# Designing a nanobody against an acyl carrier protein

The target was an acyl carrier protein from an Omnitrophica bacterium.

Target sequence: MGTKEEVVSLICEVFDVKEDEVNMDVSLYDSLGVDSTEMVELRVAINKKLGINLSQGEISNRHTPNQIIEIVEKKKSS

Starting nanobody, numbered sequentially rather than by an antibody scheme: QVQLVESGGGLVQAGGTLKLSCAASGSISSIILMAWYRQAPGKQRELVASIIDDGGINYADSVKGRFTISKDNAENTLYLRMNSLKPEDTAVYYCKALIIISGRYKRYWGQGTQVTVSS

Predicted complex (target, then binder):
């Protein structure tokens, strides 16, 4: 399973939404109503699932899913 | 299956202190994050504080220095000690848990406990 599929799956699971509700080019805040503090939940889930170490603030609710995927991909390459 | 039960809310005067508790039961070994959220009437729910399974803690700026989150791992109870309470802290406070079971993530909420801070 690629990074895109894993990140989208985690967004769906953590925020209890369906994949067709995830707009890849709209921020999590604007599309799903995710507030900035709820992003800690997604960050922890990504770190645990993918075995990486995103720091606080590396992803935000103003990021789109595509932007988060890019950040995660860069972190996996580090 | 996780149940979360909050307690410790009430009416307190400004400048006062309250300690909230959230007792977790069920599949508690799968919890990777616990948090306190609050929601005032007519406002969006906001995170107050969170603690992750490795001990990392996060606070909202509005409560930093006044509130302390802690967890008793032996009792699986989450606490929020709230000092120097202000009327703007008035809200229903909710406990949340994020769990992982068999590679799937699930979230659970408690019923909430009312905190009212009078001037």

Every structure and outcome below was a computer prediction, not a laboratory measurement.

## Step 1: Position 32

The first change was isoleucine 32 to tyrosine, in the binder's CDR1 loop. The starting design, which served as the current lead, could not be placed reliably on the target, so Ile32 had no known partners. Predicted affinity after the change stood below that of the current lead. The variant also lacked a dependable pose, leaving no contacts to explain the decline.

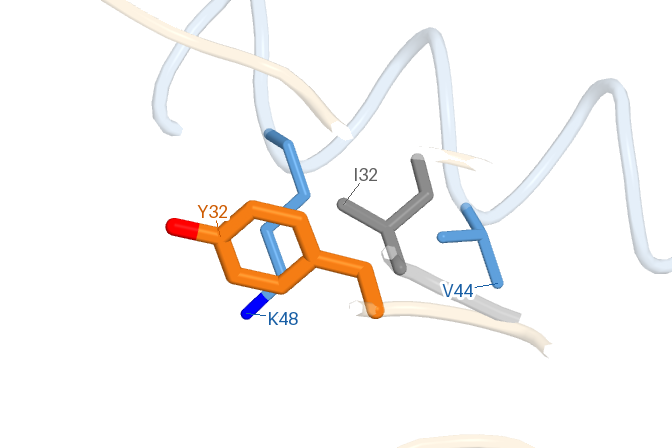
Isoleucine 32 to tyrosine near target Val44 and Lys48, with the old side chain gray, the new one orange and target residues blue. These views use one predicted model apiece and draw its polar contacts as dashes; the discussion ignores those that don't recur across predictions.

## Step 2: Position 107

In CDR3, arginine 107, also without assignable contacts, was changed to proline. In silico, the variant's affinity was on par with that of the current lead. Proline removed a charge and restricted the backbone, but the binding mode remained uncertain and the change was not kept.

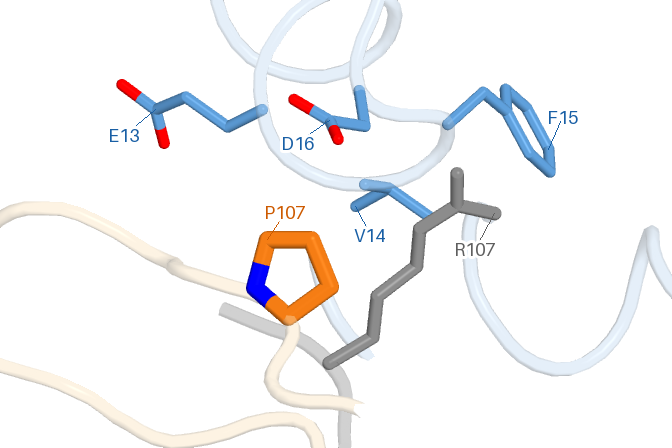
Arginine 107 to proline, with target Glu13, Val14, Phe15 and Asp16.

## Step 3: Positions 96 and 103

Two CDR3 residues with no established partners were changed together, lysine 96 to glutamine and glycine 103 to proline. Following these changes, the complex was predicted to be less stable. No clear pose emerged, and either the lost charge or the stiffer loop could have been responsible.

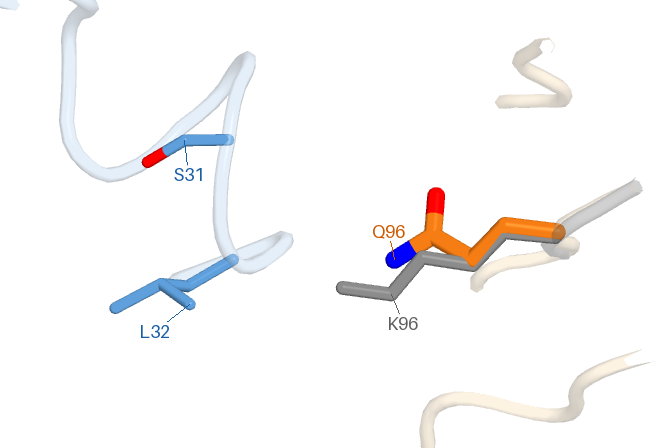
Lysine 96 to glutamine near target Ser31 and Leu32, with the old binder laid onto the new pose.

## Step 4: Position 101

Isoleucine 101, another CDR3 residue without known contacts, was shortened to valine. It seemed from the prediction that the variant bound about as strongly as the current lead. This conservative change left the placement unresolved and was set aside.

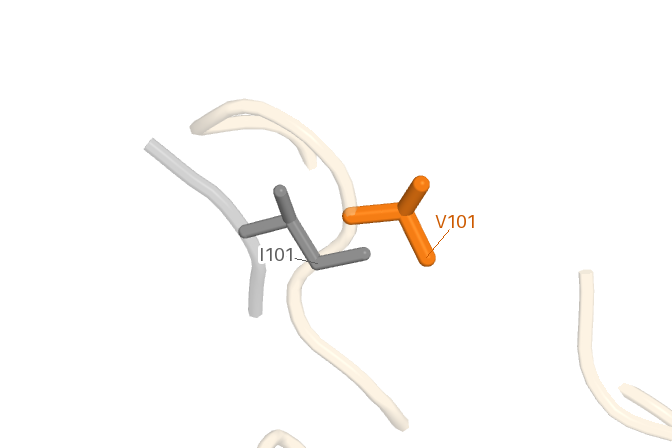
Isoleucine 101 to valine, with no target residue close enough to be drawn.

## Step 5: Position 102

Next in CDR3 came serine 102 to arginine, again with no contacts to go on. The computed verdict was a loss. The long, charged side chain brought no trustworthy pose, so the cause was unclear.

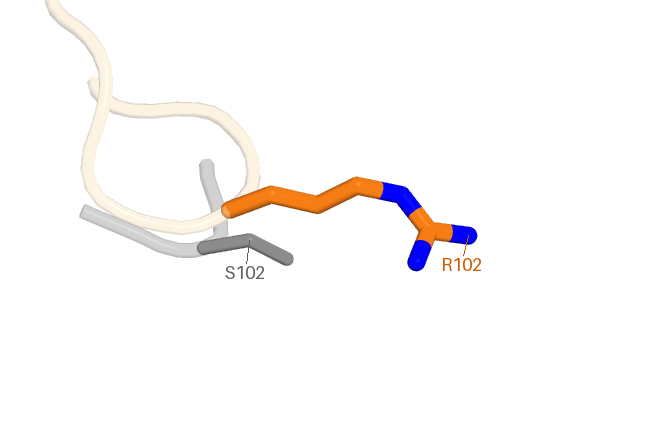
Serine 102 to arginine, with no target residue within drawing distance.

## Step 6: Position 98

Leucine 98, whose partners were likewise unknown, was changed to phenylalanine in CDR3. The verdict was improved predicted binding, and the variant became the current lead.

The binder now had a well-defined pose, with Phe98 resting against the target's helical residues Val14 and Glu41. The broad ring probably covered the valine and the nonpolar stem of the glutamate better than leucine could, giving the loop an anchor.

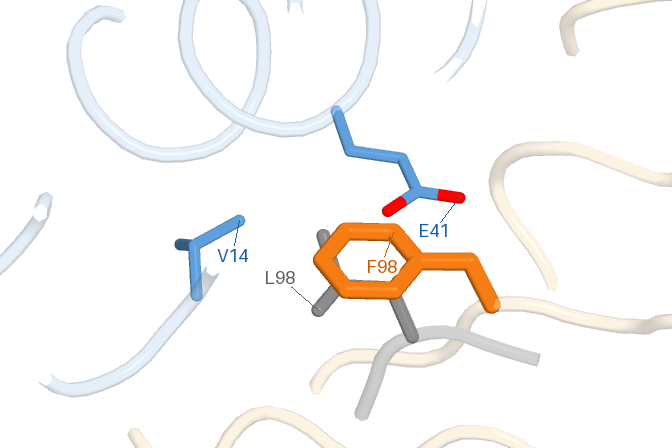
Leucine 98 to phenylalanine, with target Val14 and Glu41.

## Step 7: Positions 98 and 105

This step combined phenylalanine 98 to tyrosine with tyrosine 105 to glutamine. Phe98 had touched target Val14 and Glu41, while Tyr105, also in CDR3, had lain against target Leu10, Glu13, Val14 and Ala45. Predicted affinity after the pair of changes stood below that of the current lead.

The pose became uncertain again. Both changes made side chains more polar over a largely nonpolar patch, a plausible cost, although their effects could not be separated.

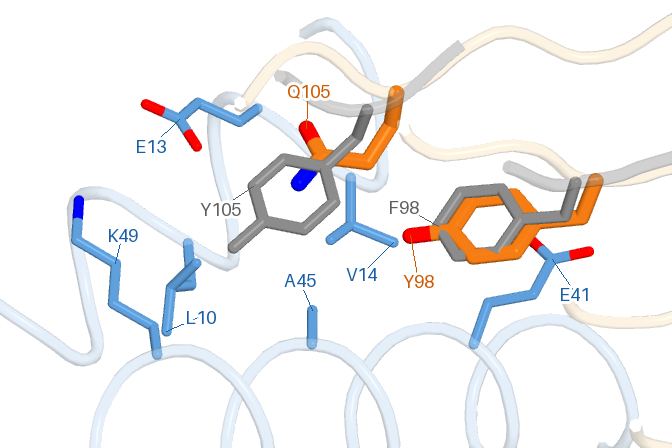
Tyrosine 105 to glutamine and phenylalanine 98 to tyrosine, with target Leu10, Glu13, Val14, Glu41, Ala45 and Lys49.

## Step 8: Position 105

Tyrosine 105 to phenylalanine removed only the hydroxyl from the ring that touched target Leu10, Glu13, Val14 and Ala45. In silico, affinity improved over the current lead, and the change was carried forward.

Phe105 contacted target Glu13, Val14, Ala45 and Lys49, and its backbone hydrogen-bonded to Glu13. Binder Gly103 also gained a backbone hydrogen bond to target Lys49. A hydroxyl is costly to bury without a partner, so its removal may have let the ring and the surrounding loop settle more closely.

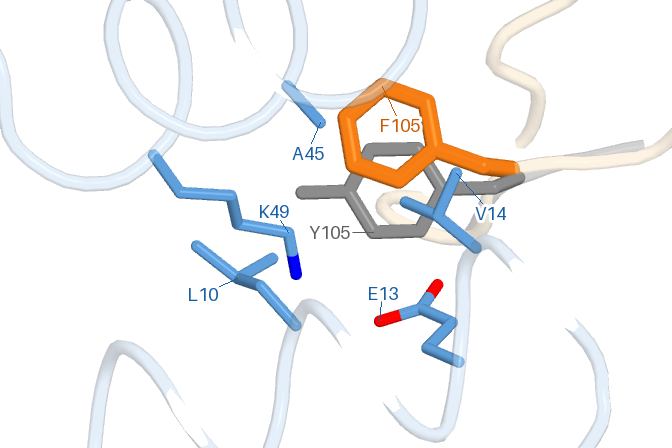
Tyrosine 105 to phenylalanine, with target Leu10, Glu13, Val14, Ala45 and Lys49.

## Step 9: Position 32

Isoleucine 32 to tyrosine was tried again, now with Ile32 lying against target Val44 and Lys48. Following the change, the modelled complex was less stable than that of the current lead.

Tyr32 kept both partners, and binder Tyr37 gained contact with target Thr37. However, binder Ser50 lost its hydrogen bond and packing with Thr37, and binder Asn58 lost its hydrogen bond to target Ser36. The bulkier ring may have nudged CDR2 away from the target.

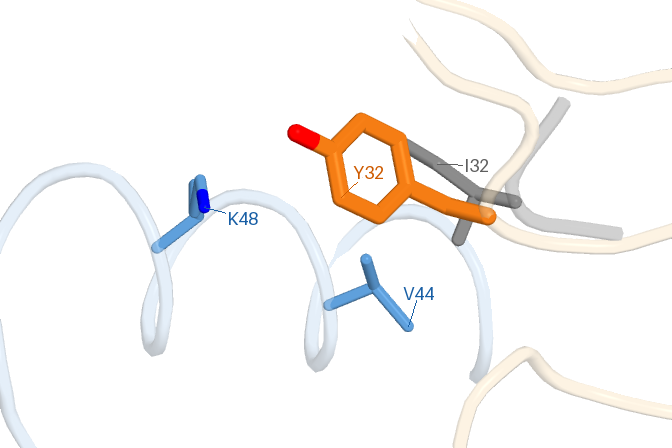
Isoleucine 32 to tyrosine, with target Val44 and Lys48.

## Step 10: Position 103

Glycine 103, whose backbone hydrogen-bonded to target Lys49, was changed to serine. It seemed that the variant would bind about as strongly as the current lead. Ser103 made the same bond, presumably because a main-chain interaction could tolerate a small side chain. Glycine was retained.

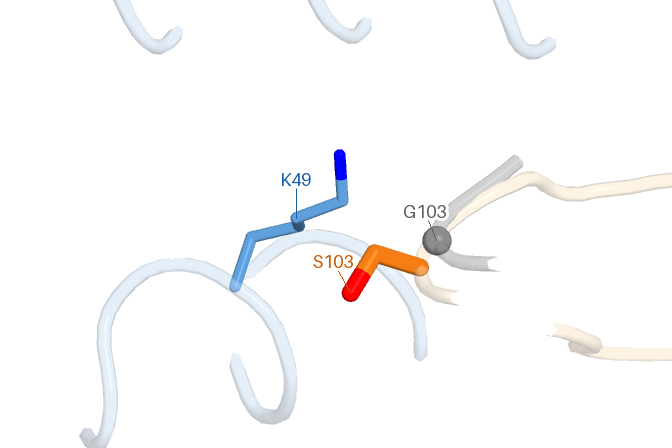
Glycine 103 to serine, with target Lys49.

## Step 11: Position 105

Phenylalanine 105 to arginine replaced the ring that contacted target Glu13, Val14, Ala45 and Lys49. The computed verdict was a large loss.

The binder could no longer be positioned with confidence. Although target Glu13 offered an opposite charge, arginine probably suited the nonpolar surface of Val14 and Ala45 poorly, and it may have been repelled by Lys49.

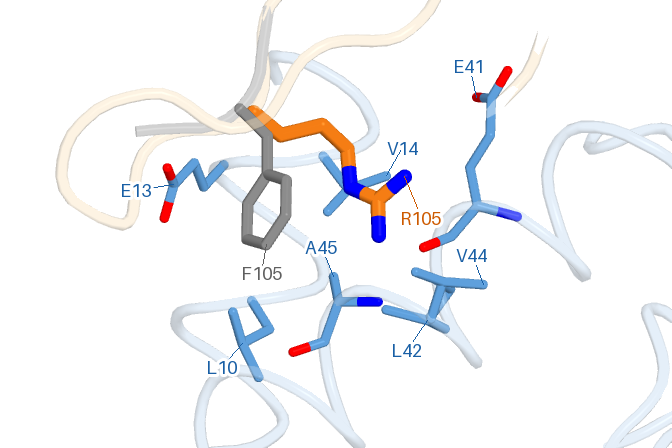
Phenylalanine 105 to arginine, with the variant laid onto the earlier design's pose beside target Leu10, Glu13, Val14, Glu41, Leu42, Val44 and Ala45.

## Step 12: Position 105

The same ring, with the same partners, was next replaced by changing phenylalanine 105 to leucine. The verdict was reduced predicted binding.

Leu105 reached only target Glu13 and Ala45, and the pose shifted. Binder Leu33 moved from target Thr37 and Val40 to Glu41, binder Tyr37 switched its hydrogen bond from target Asp35 to Glu41, and binder Leu47 met target Glu38. Nonpolar character alone was apparently insufficient, and the breadth of the ring seemed to matter too.

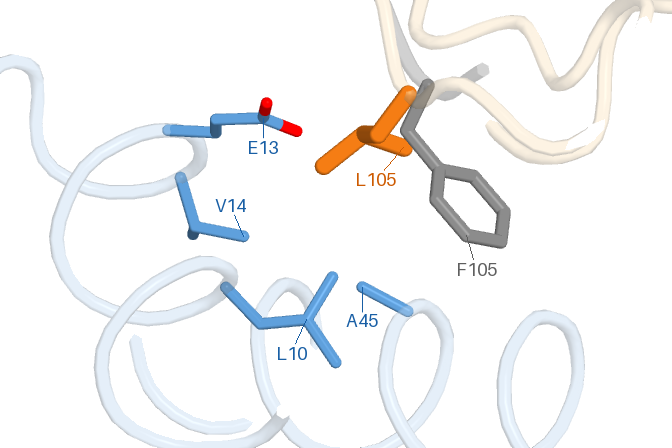
Phenylalanine 105 to leucine, with the old binder laid onto the new pose beside target Leu10, Glu13, Val14 and Ala45.

## Step 13: Positions 105 and 107

Phenylalanine 105 to serine was combined with arginine 107 to methionine. Phe105 had covered the patch around target Val14 and Ala45. Arg107 had formed a salt bridge with target Glu41, touched Val14 and hydrogen-bonded to its backbone. Predicted affinity after these changes stood below that of the current lead.

In a shifted pose, Ser105 only grazed target Val44, and Met107 lay against Glu41. Binder Phe98 slid from target Val14 to Val44, while binder Tyr37 and Lys96 replaced Ser50 in hydrogen-bonding to target Thr37. Either change could have loosened the loop's hold.

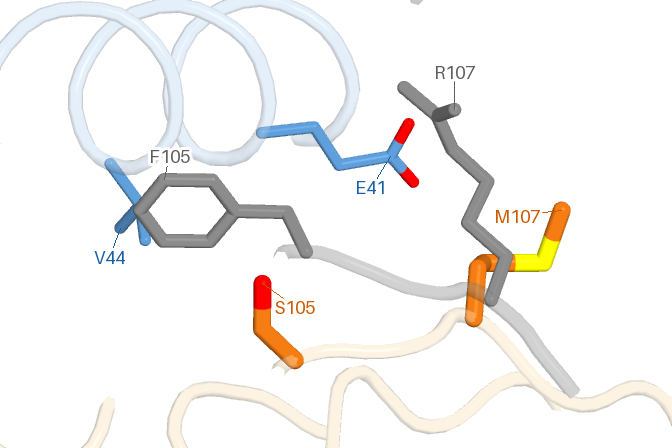
Phenylalanine 105 to serine and arginine 107 to methionine, with the old binder laid onto the new pose beside target Glu41 and Val44.

## Step 14: Position 105

Phenylalanine 105 to serine was then made alone, removing the ring from target Glu13, Val14, Ala45 and Lys49. In silico, affinity declined relative to the current lead.

Ser105 kept contact with Glu13, including the backbone hydrogen bond, but lost the other partners. Since the bond survived, the ring's packing was probably what had been sacrificed. This change could thus lower predicted affinity without any change at position 107.

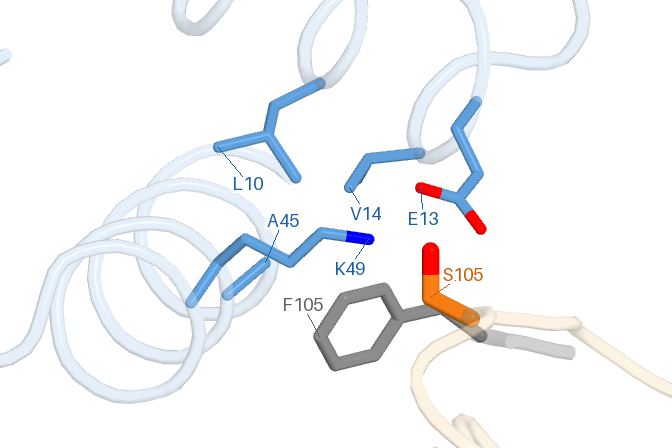
Phenylalanine 105 to serine, with target Leu10, Glu13, Val14, Ala45 and Lys49.

## Step 15: Position 107

Arginine 107 to asparagine altered the residue that salt-bridged to target Glu41 and bonded to the backbone of Val14. Following the change, the complex was predicted to be more stable, and the variant became the current lead.

Asn107 merely brushed those two residues, so the contacts did not explain the gain. Possibly the cost of immobilizing and desolvating arginine had outweighed the value of its bonds.

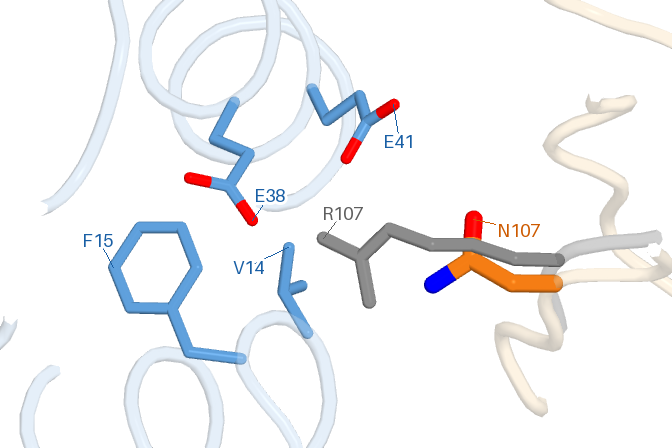
Arginine 107 to asparagine, with target Val14, Phe15, Glu38 and Glu41.

## Step 16: Positions 58 and 99

Asparagine 58 to leucine, in CDR2, accompanied isoleucine 99 to valine, in CDR3. Asn58 had hydrogen-bonded to target Ser36, whereas Ile99 had made no lasting contact. It seemed from the prediction that the variant bound more strongly than the current lead, and both changes were kept.

Leu58 rested against Ser36, and Val99 still had no stable partner. Packing may have served better than a hydrogen bond competing with water, but Val99 could also have influenced the loop's shape. Neither change could be credited alone.

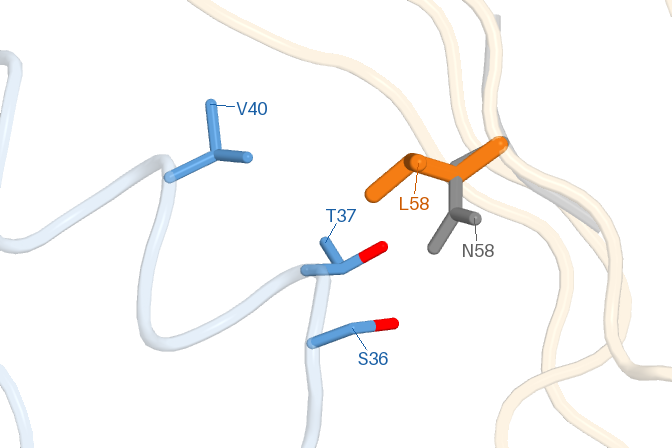
Asparagine 58 to leucine, with target Ser36, Thr37 and Val40.

## Step 17: Position 100

Isoleucine 100, a CDR3 residue without persistent target contacts, was changed to threonine. The computed verdict was neutral. Thr100 was equally unengaged, which probably explained why the added polarity mattered little. The current lead stayed in place.

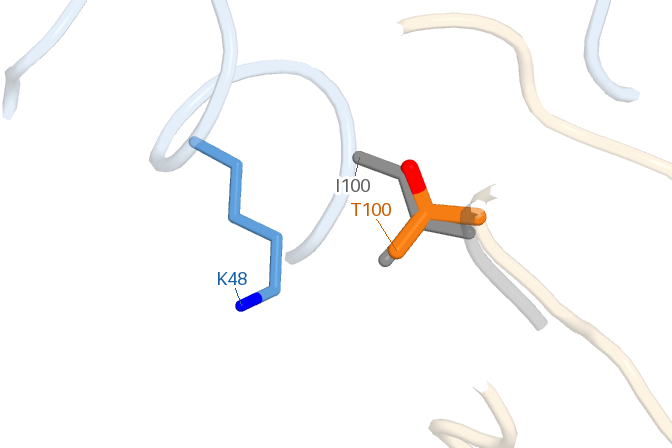
Isoleucine 100 to threonine, with target Lys48.

## Step 18: Position 104

Arginine 104, in CDR3 and only lightly touching target Glu13, was changed to lysine. The verdict was essentially unchanged predicted binding. Lys104 preserved both the charge and the glancing contact, so the two residues appeared interchangeable, and arginine remained.

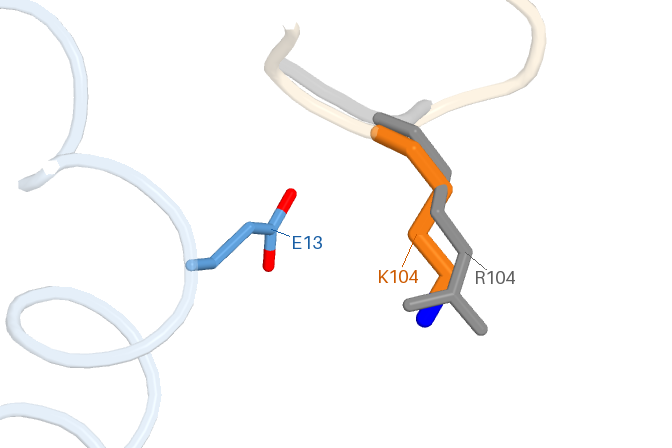
Arginine 104 to lysine, with target Glu13.

## Step 19: Positions 101 and 104

Isoleucine 101 to valine was paired with arginine 104 to lysine. Ile101 had no regular partner, and Arg104 skimmed target Glu13. Predicted affinity after these changes stood level with that of the current lead.

The new residues behaved like the old ones. Binder Phe105 lost a contact with target Lys48, which it had acquired along the way, at no evident cost. Neither change was adopted.

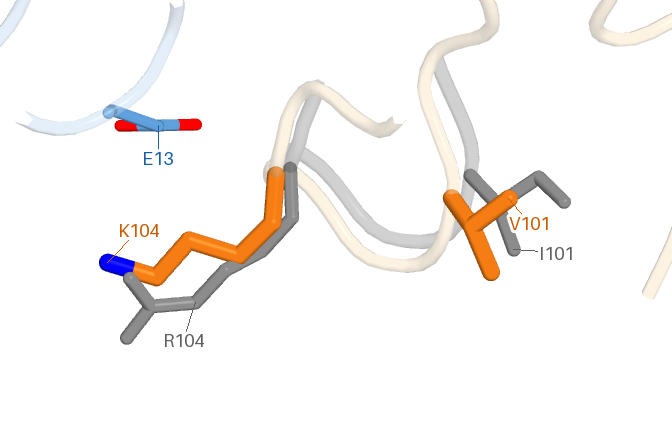
Arginine 104 to lysine and isoleucine 101 to valine, with target Glu13.

## The resulting design

The best design was that of step 16, with a confidently modelled interface and far better predicted binding than the start. It carried five changes: asparagine 58 to leucine, leucine 98 to phenylalanine, isoleucine 99 to valine, tyrosine 105 to phenylalanine and arginine 107 to asparagine.

Final sequence: QVQLVESGGGLVQAGGTLKLSCAASGSISSIILMAWYRQAPGKQRELVASIIDDGGILYADSVKGRFTISKDNAENTLYLRMNSLKPEDTAVYYCKAFVIISGRFKNYWGQGTQVTVSS

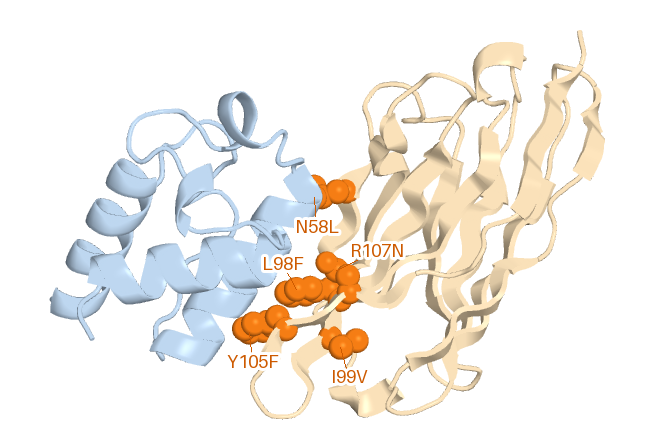
The whole final complex, with the target pale blue, the binder pale orange and side chains that differ from the start as orange spheres.

## What the target wanted from a binder

The predictions favored two phenylalanines in CDR3 against the target's helices. Phe98 covered target Val14 and Glu41, while Phe105 spanned target Leu10, Glu13, Val14, Ala45, Lys48 and Lys49. At position 105 a large, nonpolar ring did best, ahead of tyrosine, leucine, serine and especially arginine.

Polar interactions bordered these anchors. The backbones of binder Gly103 and Phe105 bonded to target Lys49 and Glu13, respectively, and binder Lys96 formed a salt bridge with target Glu41. At position 107, however, small, neutral asparagine was preferred to a salt-bridging arginine.

Aliphatic side chains supplied much of the remaining surface. Binder Ile32 met target Val44 and Lys48, Leu33 met Thr37 and Val40, framework Leu47 met Asp35 and Thr37, and Leu58, tested only together with Val99, met Ser36. The hydroxyl-bearing binder residues Tyr37 and Ser50 hydrogen-bonded to target Asp35 and Thr37, respectively.

Modest changes at binder positions 100, 101, 103 and 104 made little difference. What the predictions most clearly disfavored was bulky tyrosine at position 32 and any attempt to shrink the side chain at position 105 or give it a charge.